# Nanobody design against a ribonuclease P protein

The target is the ribonuclease P protein component from an unclassified Desulfotomaculum.

Target sequence: MSSCFRIIKKNREFRWVFRVGRSVSNSSLVLYIRRNKDSSEKRFGFSVGKKVGKAVVRNRVKRLLKEICRVNKEVFPCGNDYVIIARKSAALENYHTLLDKLFLLLKKNQGGRAAGKASLGKTSLGKT

Starting nanobody, numbered sequentially: QVQLQESGGGLVQPGGSLRLSCAASGRTDSISYVSWFRQAPGKEREFVATATWSGRITFYADSVQGRFTVSRDNAKNTVYLQMNSLKPEDTAVYYCAILGRDSSGRYRLYWGQGTQVTVSS

Predicted starting complex, target first:
Amino acid sequence: MSSCFRIIKKNREFRWVFRVGRSVSNSSLVLYIRRNKDSSEKRFGFSVGKKVGKAVVRNRVKRLLKEICRVNKEVFPCGNDYVIIARKSAALENYHTLLDKLFLLLKKNQGGRAAGKASLGKTSLGKT
Amino acid sequence: QVQLQESGGGLVQPGGSLRLSCAASGRTDSISYVSWFRQAPGKEREFVATATWSGRITFYADSVQGRFTVSRDNAKNTVYLQMNSLKPEDTAVYYCAILGRDSSGRYRLYWGQGTQVTVSS
Repeated sequence: MSSCFRIIKKNREFRWVFRVGRSVSNSSLVLYIRRNKDSSEKRFGFSVGKKVGKAVVRNRVKRLLKEICRVNKEVFPCGNDYVIIARKSAALENYHTLLDKLFLLLKKNQGGRAAGKASLGKTSLGKT
Repeated sequence: QVQLQESGGGLVQPGGSLRLSCAASGRTDSISYVSWFRQAPGKEREFVATATWSGRITFYADSVQGRFTVSRDNAKNTVYLQMNSLKPEDTAVYYCAILGRDSSGRYRLYWGQGTQVTVSS
């Protein structure tokens, strides 16, 4: 049951998801989703850049996003890679606010699958 | 602690409808999300639906989108799953789960015991 939850750590894997994945975003988060060829897995990547704050703040936000995904992993379909990028406004947000915003992105992605790929998150990867 | 009791399962013909209930008791002031999952024999548990306690955010699995609806009655601390246009593939044990805090303040899911739904002619 829990065998399909893993964390993406390598930079090359993040870049691949950003290149070929679909993205949806809001004021606090960008969510990239890419189908994984290993259909029994789901993998989670977390990117919290310097815009979010100093190291203590970045580590806190990253830990919150990891905990949110770990506790709620069964809401996320298997067979996908999910990369979650924190934006500046995530720095002050609590568990509930980040969870709400993440689930809204899942819903937005579902509605957007018939309309094609959103590319809003490509410019946030290391460009600033 | 939060205790959960599902009800409303049963046998129904294809195309029929059922309404499942999940009644929450105990420490209900910390509930933030309610989710439904299901497990068919020999298969892994799969996500069905989730909603904020307020109902503001709802999200459904692709396989049930447009057929199932989550709703709630705040006064009764009860969440409902309305299941319409039921198909044999919807046959499963259905579980409600509630996101809440344990005694140490950590977030976790609390699970009901499940209710059987059988869709068969």

All structures and binding effects here are computer predictions rather than measurements.

## Around target Asp100, Phe103 and their neighbours

The first variant combines S32R, Y33F, F59W and L99H, and is expected to be a much weaker binder than the start. Binder Arg32 gains a salt bridge to target Asp100 and a hydrogen bond to target His96, while binder His99 hydrogen-bonds to target Tyr95. However, binder Phe33 cannot keep tyrosine's hydrogen bond to Asp100. Binder Trp59 trades target Val75, Leu106 and Gln110 for Phe103, and binder Asp62 loses its bond to Gln110. The losses seem to outweigh the additions, though no single change can be blamed. The start remains the incumbent, the best design so far and the basis of the next variant.

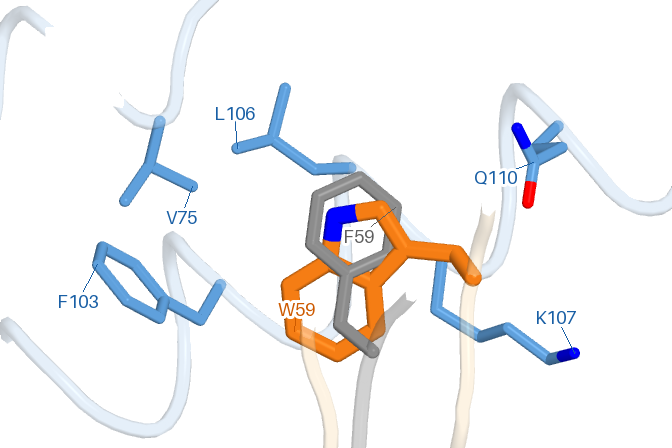
F59W, with the old side chain gray, the new one orange, and target Val75, Phe103, Leu106, Lys107 and Gln110 blue. The close-ups each come from a single predicted structure, whose polar contacts are dashed; only those that persist from model to model count as bonds in the text.

Y107R gives a predicted loss. In CDR3, binder Tyr107 lies against target Tyr95 and His96 and hydrogen-bonds to the histidine. Arginine keeps only the Tyr95 contact, so a flexible, charged side chain probably fits these two rings less well than another ring does.

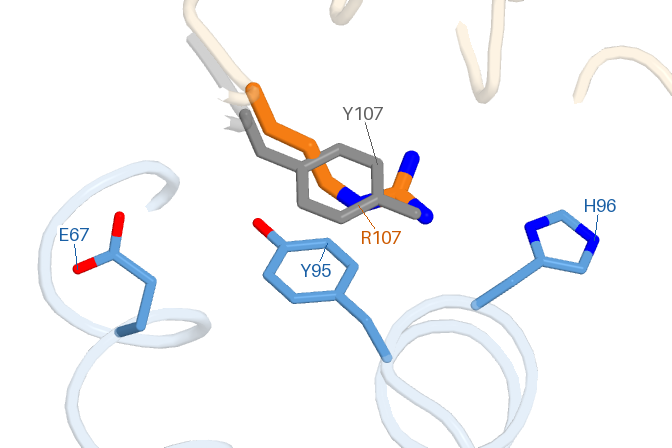
Y107R beside target Glu67, Tyr95 and His96.

With Y33H, I57K, T58Q and R106Q together, the predicted loss is large. In the incumbent, binder Tyr33 and Ile57 cover target Leu99, Asp100, Phe103 and Leu104, the backbone of binder Thr58 bonds to target Lys107, and binder Arg106 sits near the like-charged target Arg70. The variant cannot be placed reliably on the target, so there are no new contacts to explain the result.

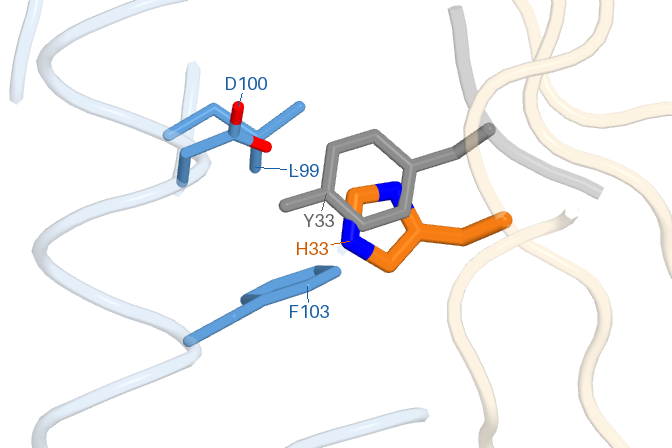
Y33H with target Leu99, Asp100 and Phe103.

Y33F alone is expected to make a weaker binder. The ring still rests on target Leu99 and Phe103, but removing the hydroxyl removes the hydrogen bond to target Asp100. This suggests that binder Tyr33 does two useful jobs, covering a hydrophobic surface and satisfying the carboxylate beside it.

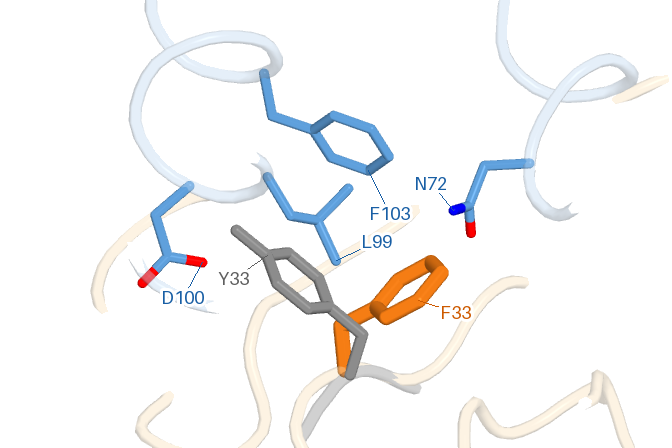
Y33F among target Asn72, Leu99, Asp100 and Phe103.

Combining S32H, Y33T, T58E and F59V brings a large predicted loss. Binder His32 reaches target His96, Leu99 and Asp100, but the small Thr33 retains only target Phe103. Binder Glu58 loses the backbone bond to target Lys107, Val59 touches only that lysine, and binder Asp62 again lets go of target Gln110. Shrinking two aromatic residues at once is a plausible cause, although the changes are not separated.

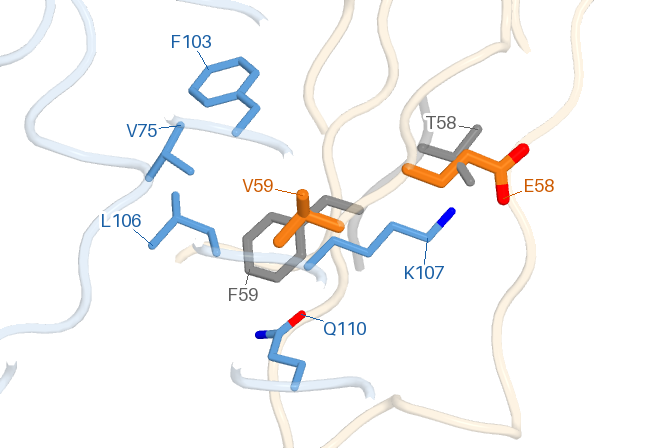
F59V and T58E near target Val75, Phe103, Leu106, Lys107 and Gln110.

The variant carrying T50W, F59Q, L99W and L109I is expected to be a far weaker binder. It puts tryptophans where binder Thr50 meets target Phe103 and where binder Leu99 grazes the target. It also makes the well-packed position 59 polar and reshapes position 109 near target Val71. Crowding is possible, but no dependable binding arrangement emerges to show it.

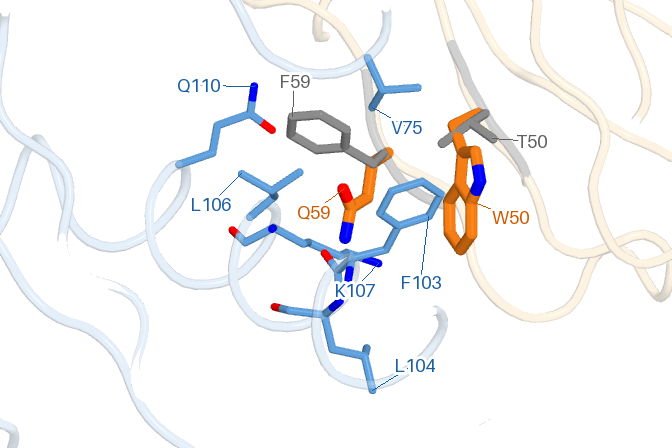
F59Q and T50W, overlaid on the incumbent's pose, with target Val75, Phe103, Leu104, Leu106, Lys107 and Gln110.

L99Y by itself produces a large predicted loss. Binder Leu99 only brushes target Val71, Asn72, Tyr95 and Leu99, yet with tyrosine there the nanobody has no convincing placement. Light contact need not mean spare room. Poor tolerance of rings here would also fit the earlier histidine and tryptophan variants.

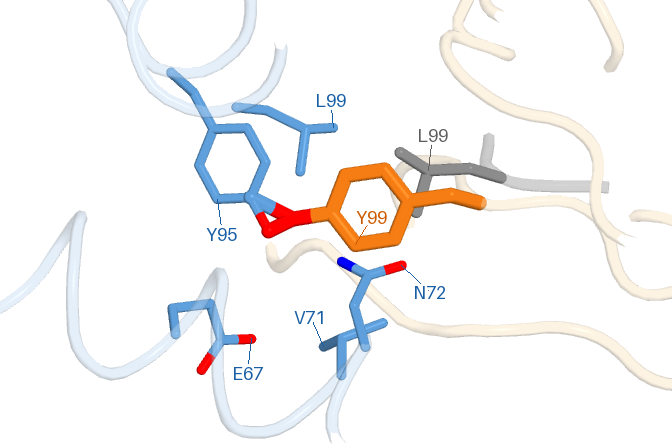
L99Y with target Glu67, Val71, Asn72, Tyr95 and Leu99.

## The Tyr95 and His96 patch, and CDR2 near target Lys107

V34M leaves predicted binding essentially unchanged. Neither side chain at binder position 34 keeps contact with the target. A hydrogen bond appears between binder Ser32 and target His96 without evident benefit, and the change is not kept.

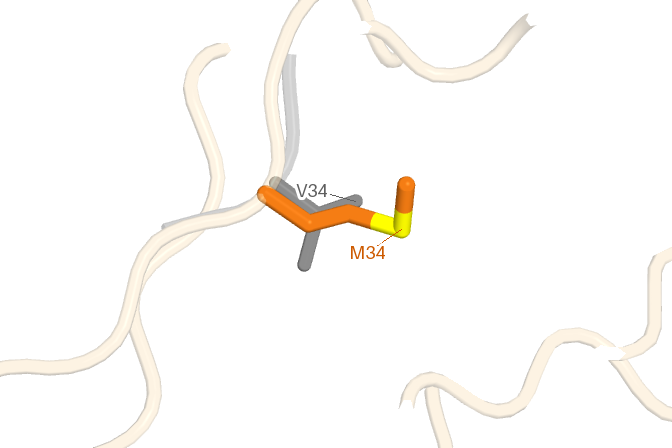
V34M, with no target residue near enough to draw.

Y107F is predicted to be neutral. Phenylalanine loses the hydrogen bond to target His96 but still lies against both His96 and Tyr95. Taken with Y107R, this suggests that the ring matters more than the hydroxyl here, whereas the same substitution is costly at binder position 33. The incumbent keeps its tyrosine.

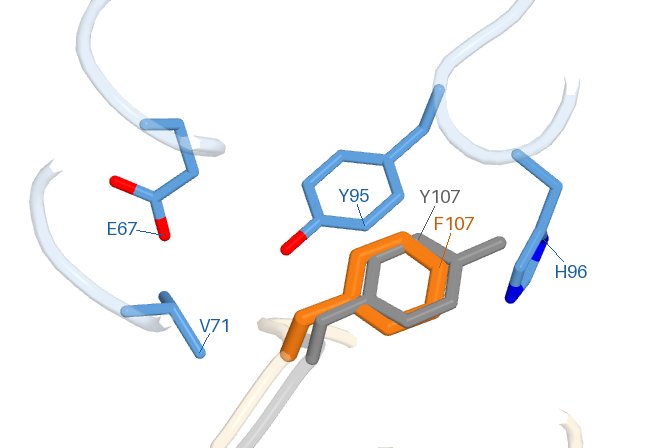
Y107F beside target Glu67, Val71, Tyr95 and His96.

S32L yields a predicted gain and becomes the incumbent. Binder Ser32 hardly reaches target His96, whereas leucine settles against both Tyr95 and His96, probably burying more of their ring surfaces. The close approach of binder Arg106 to target Arg70 also disappears, which may ease some repulsion.

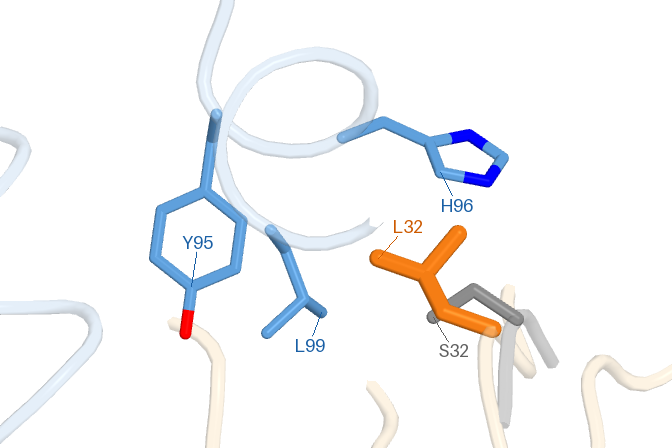
S32L with target Tyr95, His96 and Leu99.

On this Leu32 background, F59I makes no appreciable difference to predicted binding. Binder Phe59 spans target Val75, Leu106, Lys107 and Gln110, while isoleucine contacts Phe103 and Lys107. A branched hydrophobic side chain can apparently compensate by packing differently, but Phe59 stays.

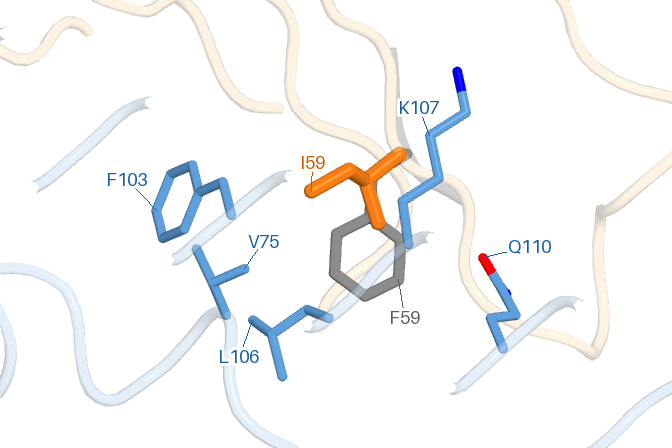
F59I among target Val75, Phe103, Leu106, Lys107 and Gln110.

L32P is expected to give a weaker binder. Proline keeps contact with target His96 but loses Tyr95, and binder Tyr107 regains its packing and hydrogen bond with His96 without making up the difference. The Tyr95 contact may be what makes leucine useful, though proline could also constrain CDR1 unfavorably.

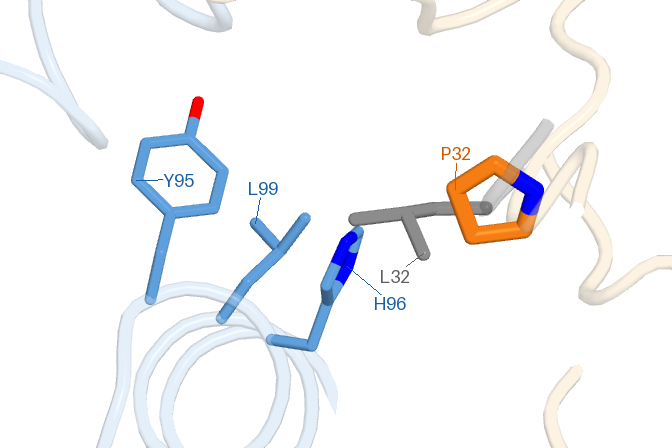
L32P next to target Tyr95, His96 and Leu99.

## CDR3 at target Val71 and Asn72

With L109Y, the nanobody is expected to be a stronger binder, and the change joins Leu32 in the incumbent. Binder Leu109 only skims target Val71. The longer tyrosine lies against Val71 and Asn72 and hydrogen-bonds to the asparagine. Its ring and polar tip seem to suit this mixed surface, even though binder Trp111 loses contact with target Glu74.

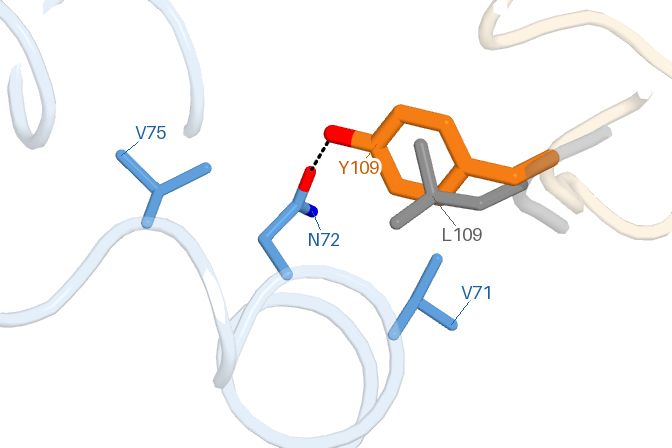
L109Y with target Val71, Asn72 and Val75.

T52S, S54N, R101L and Y109L together leave predicted binding about level, and none is adopted from this variant. Binder Leu109 gives up the bond to target Asn72, Ser52 loses a faint contact with target Asp100, and binder positions 54 and 101 have no lasting contacts before or after. The contacts do not explain why undoing L109Y costs nothing apparent; the other changes may compensate.

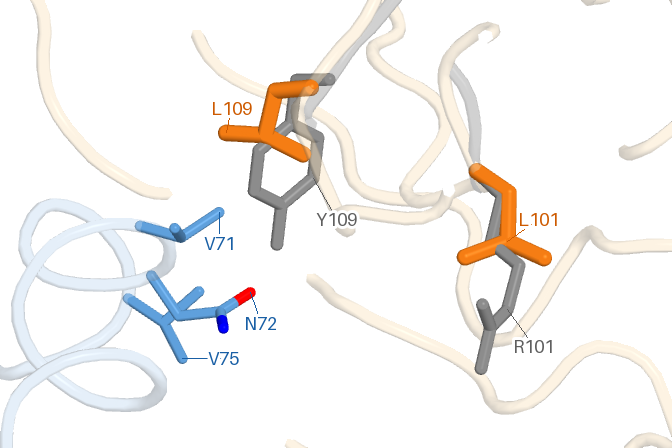
Y109L and R101L, with target Val71, Asn72 and Val75.

## CDR2 and the surrounding loops

The set S30T, T52S, G55M and G100A gives a predicted gain, and all four enter the incumbent. None of the new residues holds a steady contact with the target, but binder Thr58 adds a hydrogen bond to target Lys107. An indirect effect on loop shape is plausible, and no individual change can take the credit.

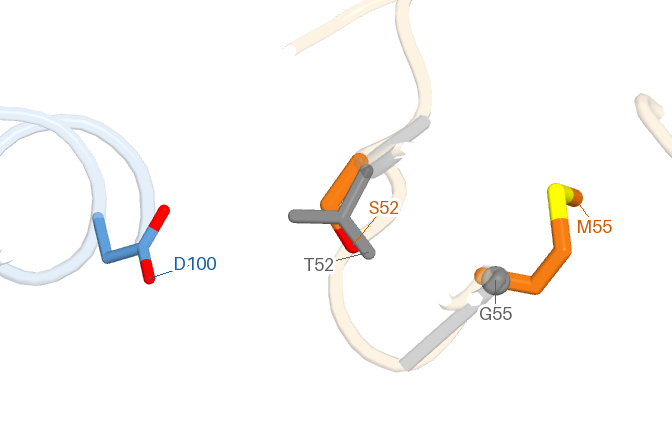
T52S and G55M, with target Asp100.

F59I, made on this incumbent, is predicted to bind about equally well. Isoleucine now touches only target Phe103, in place of phenylalanine's contacts with Val75, Leu106, Lys107 and Gln110. Broader contact therefore need not mean stronger predicted binding. Binder Phe59 is retained.

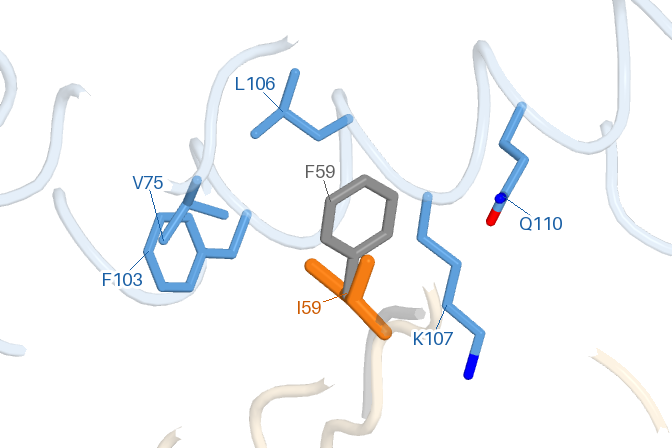
F59I beside target Val75, Phe103, Leu106, Lys107 and Gln110.

## The interface as a whole

The best design carries S30T, S32L, T52S, G55M, G100A and L109Y. Its interface is modelled with confidence, and it is expected to be a much stronger binder than the start.

Final sequence: QVQLQESGGGLVQPGGSLRLSCAASGRTDTILYVSWFRQAPGKEREFVATASWSMRITFYADSVQGRFTVSRDNAKNTVYLQMNSLKPEDTAVYYCAILARDSSGRYRYYWGQGTQVTVSS

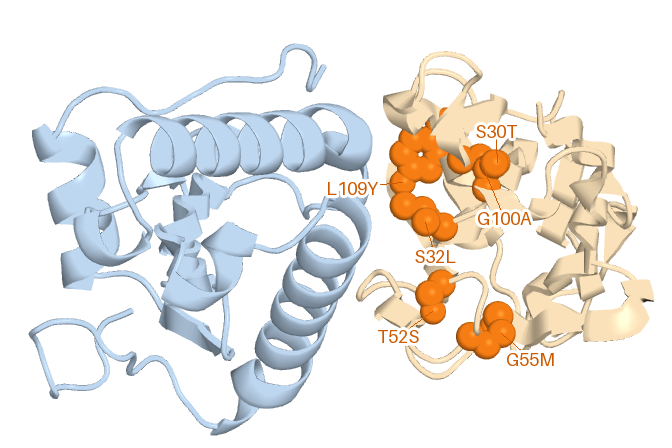
The whole final complex, with the target pale blue, the binder pale orange, and side chains that differ from the start as orange spheres.

The predictions favor a binder that covers the hydrophobic parts of the target's helices and hydrogen-bonds to the polar groups alongside. Binder position 33 favors tyrosine, with its ring on target Leu99 and Phe103 and its hydroxyl at Asp100. The target's Tyr95 and His96 patch suits leucine at binder position 32 and either tyrosine or phenylalanine at 107. Binder position 59 accepts phenylalanine or isoleucine. Tyrosine at 109 suits target Val71 and Asn72, although one combination does as well without it.

The binder's framework supplies contacts whose importance is untested: Phe37 and Arg45 with target Glu74, Phe47 with target Val75, and Asp62 with target Gln110 and Arg113.

On the binder, the predictions argue against removing the Tyr33 hydroxyl and against proline at 32, arginine at 107 or tyrosine at 99. Other rings at 99, and tryptophan, valine or glutamine at 59, also deserve caution, though their predicted losses come only in combination with other changes.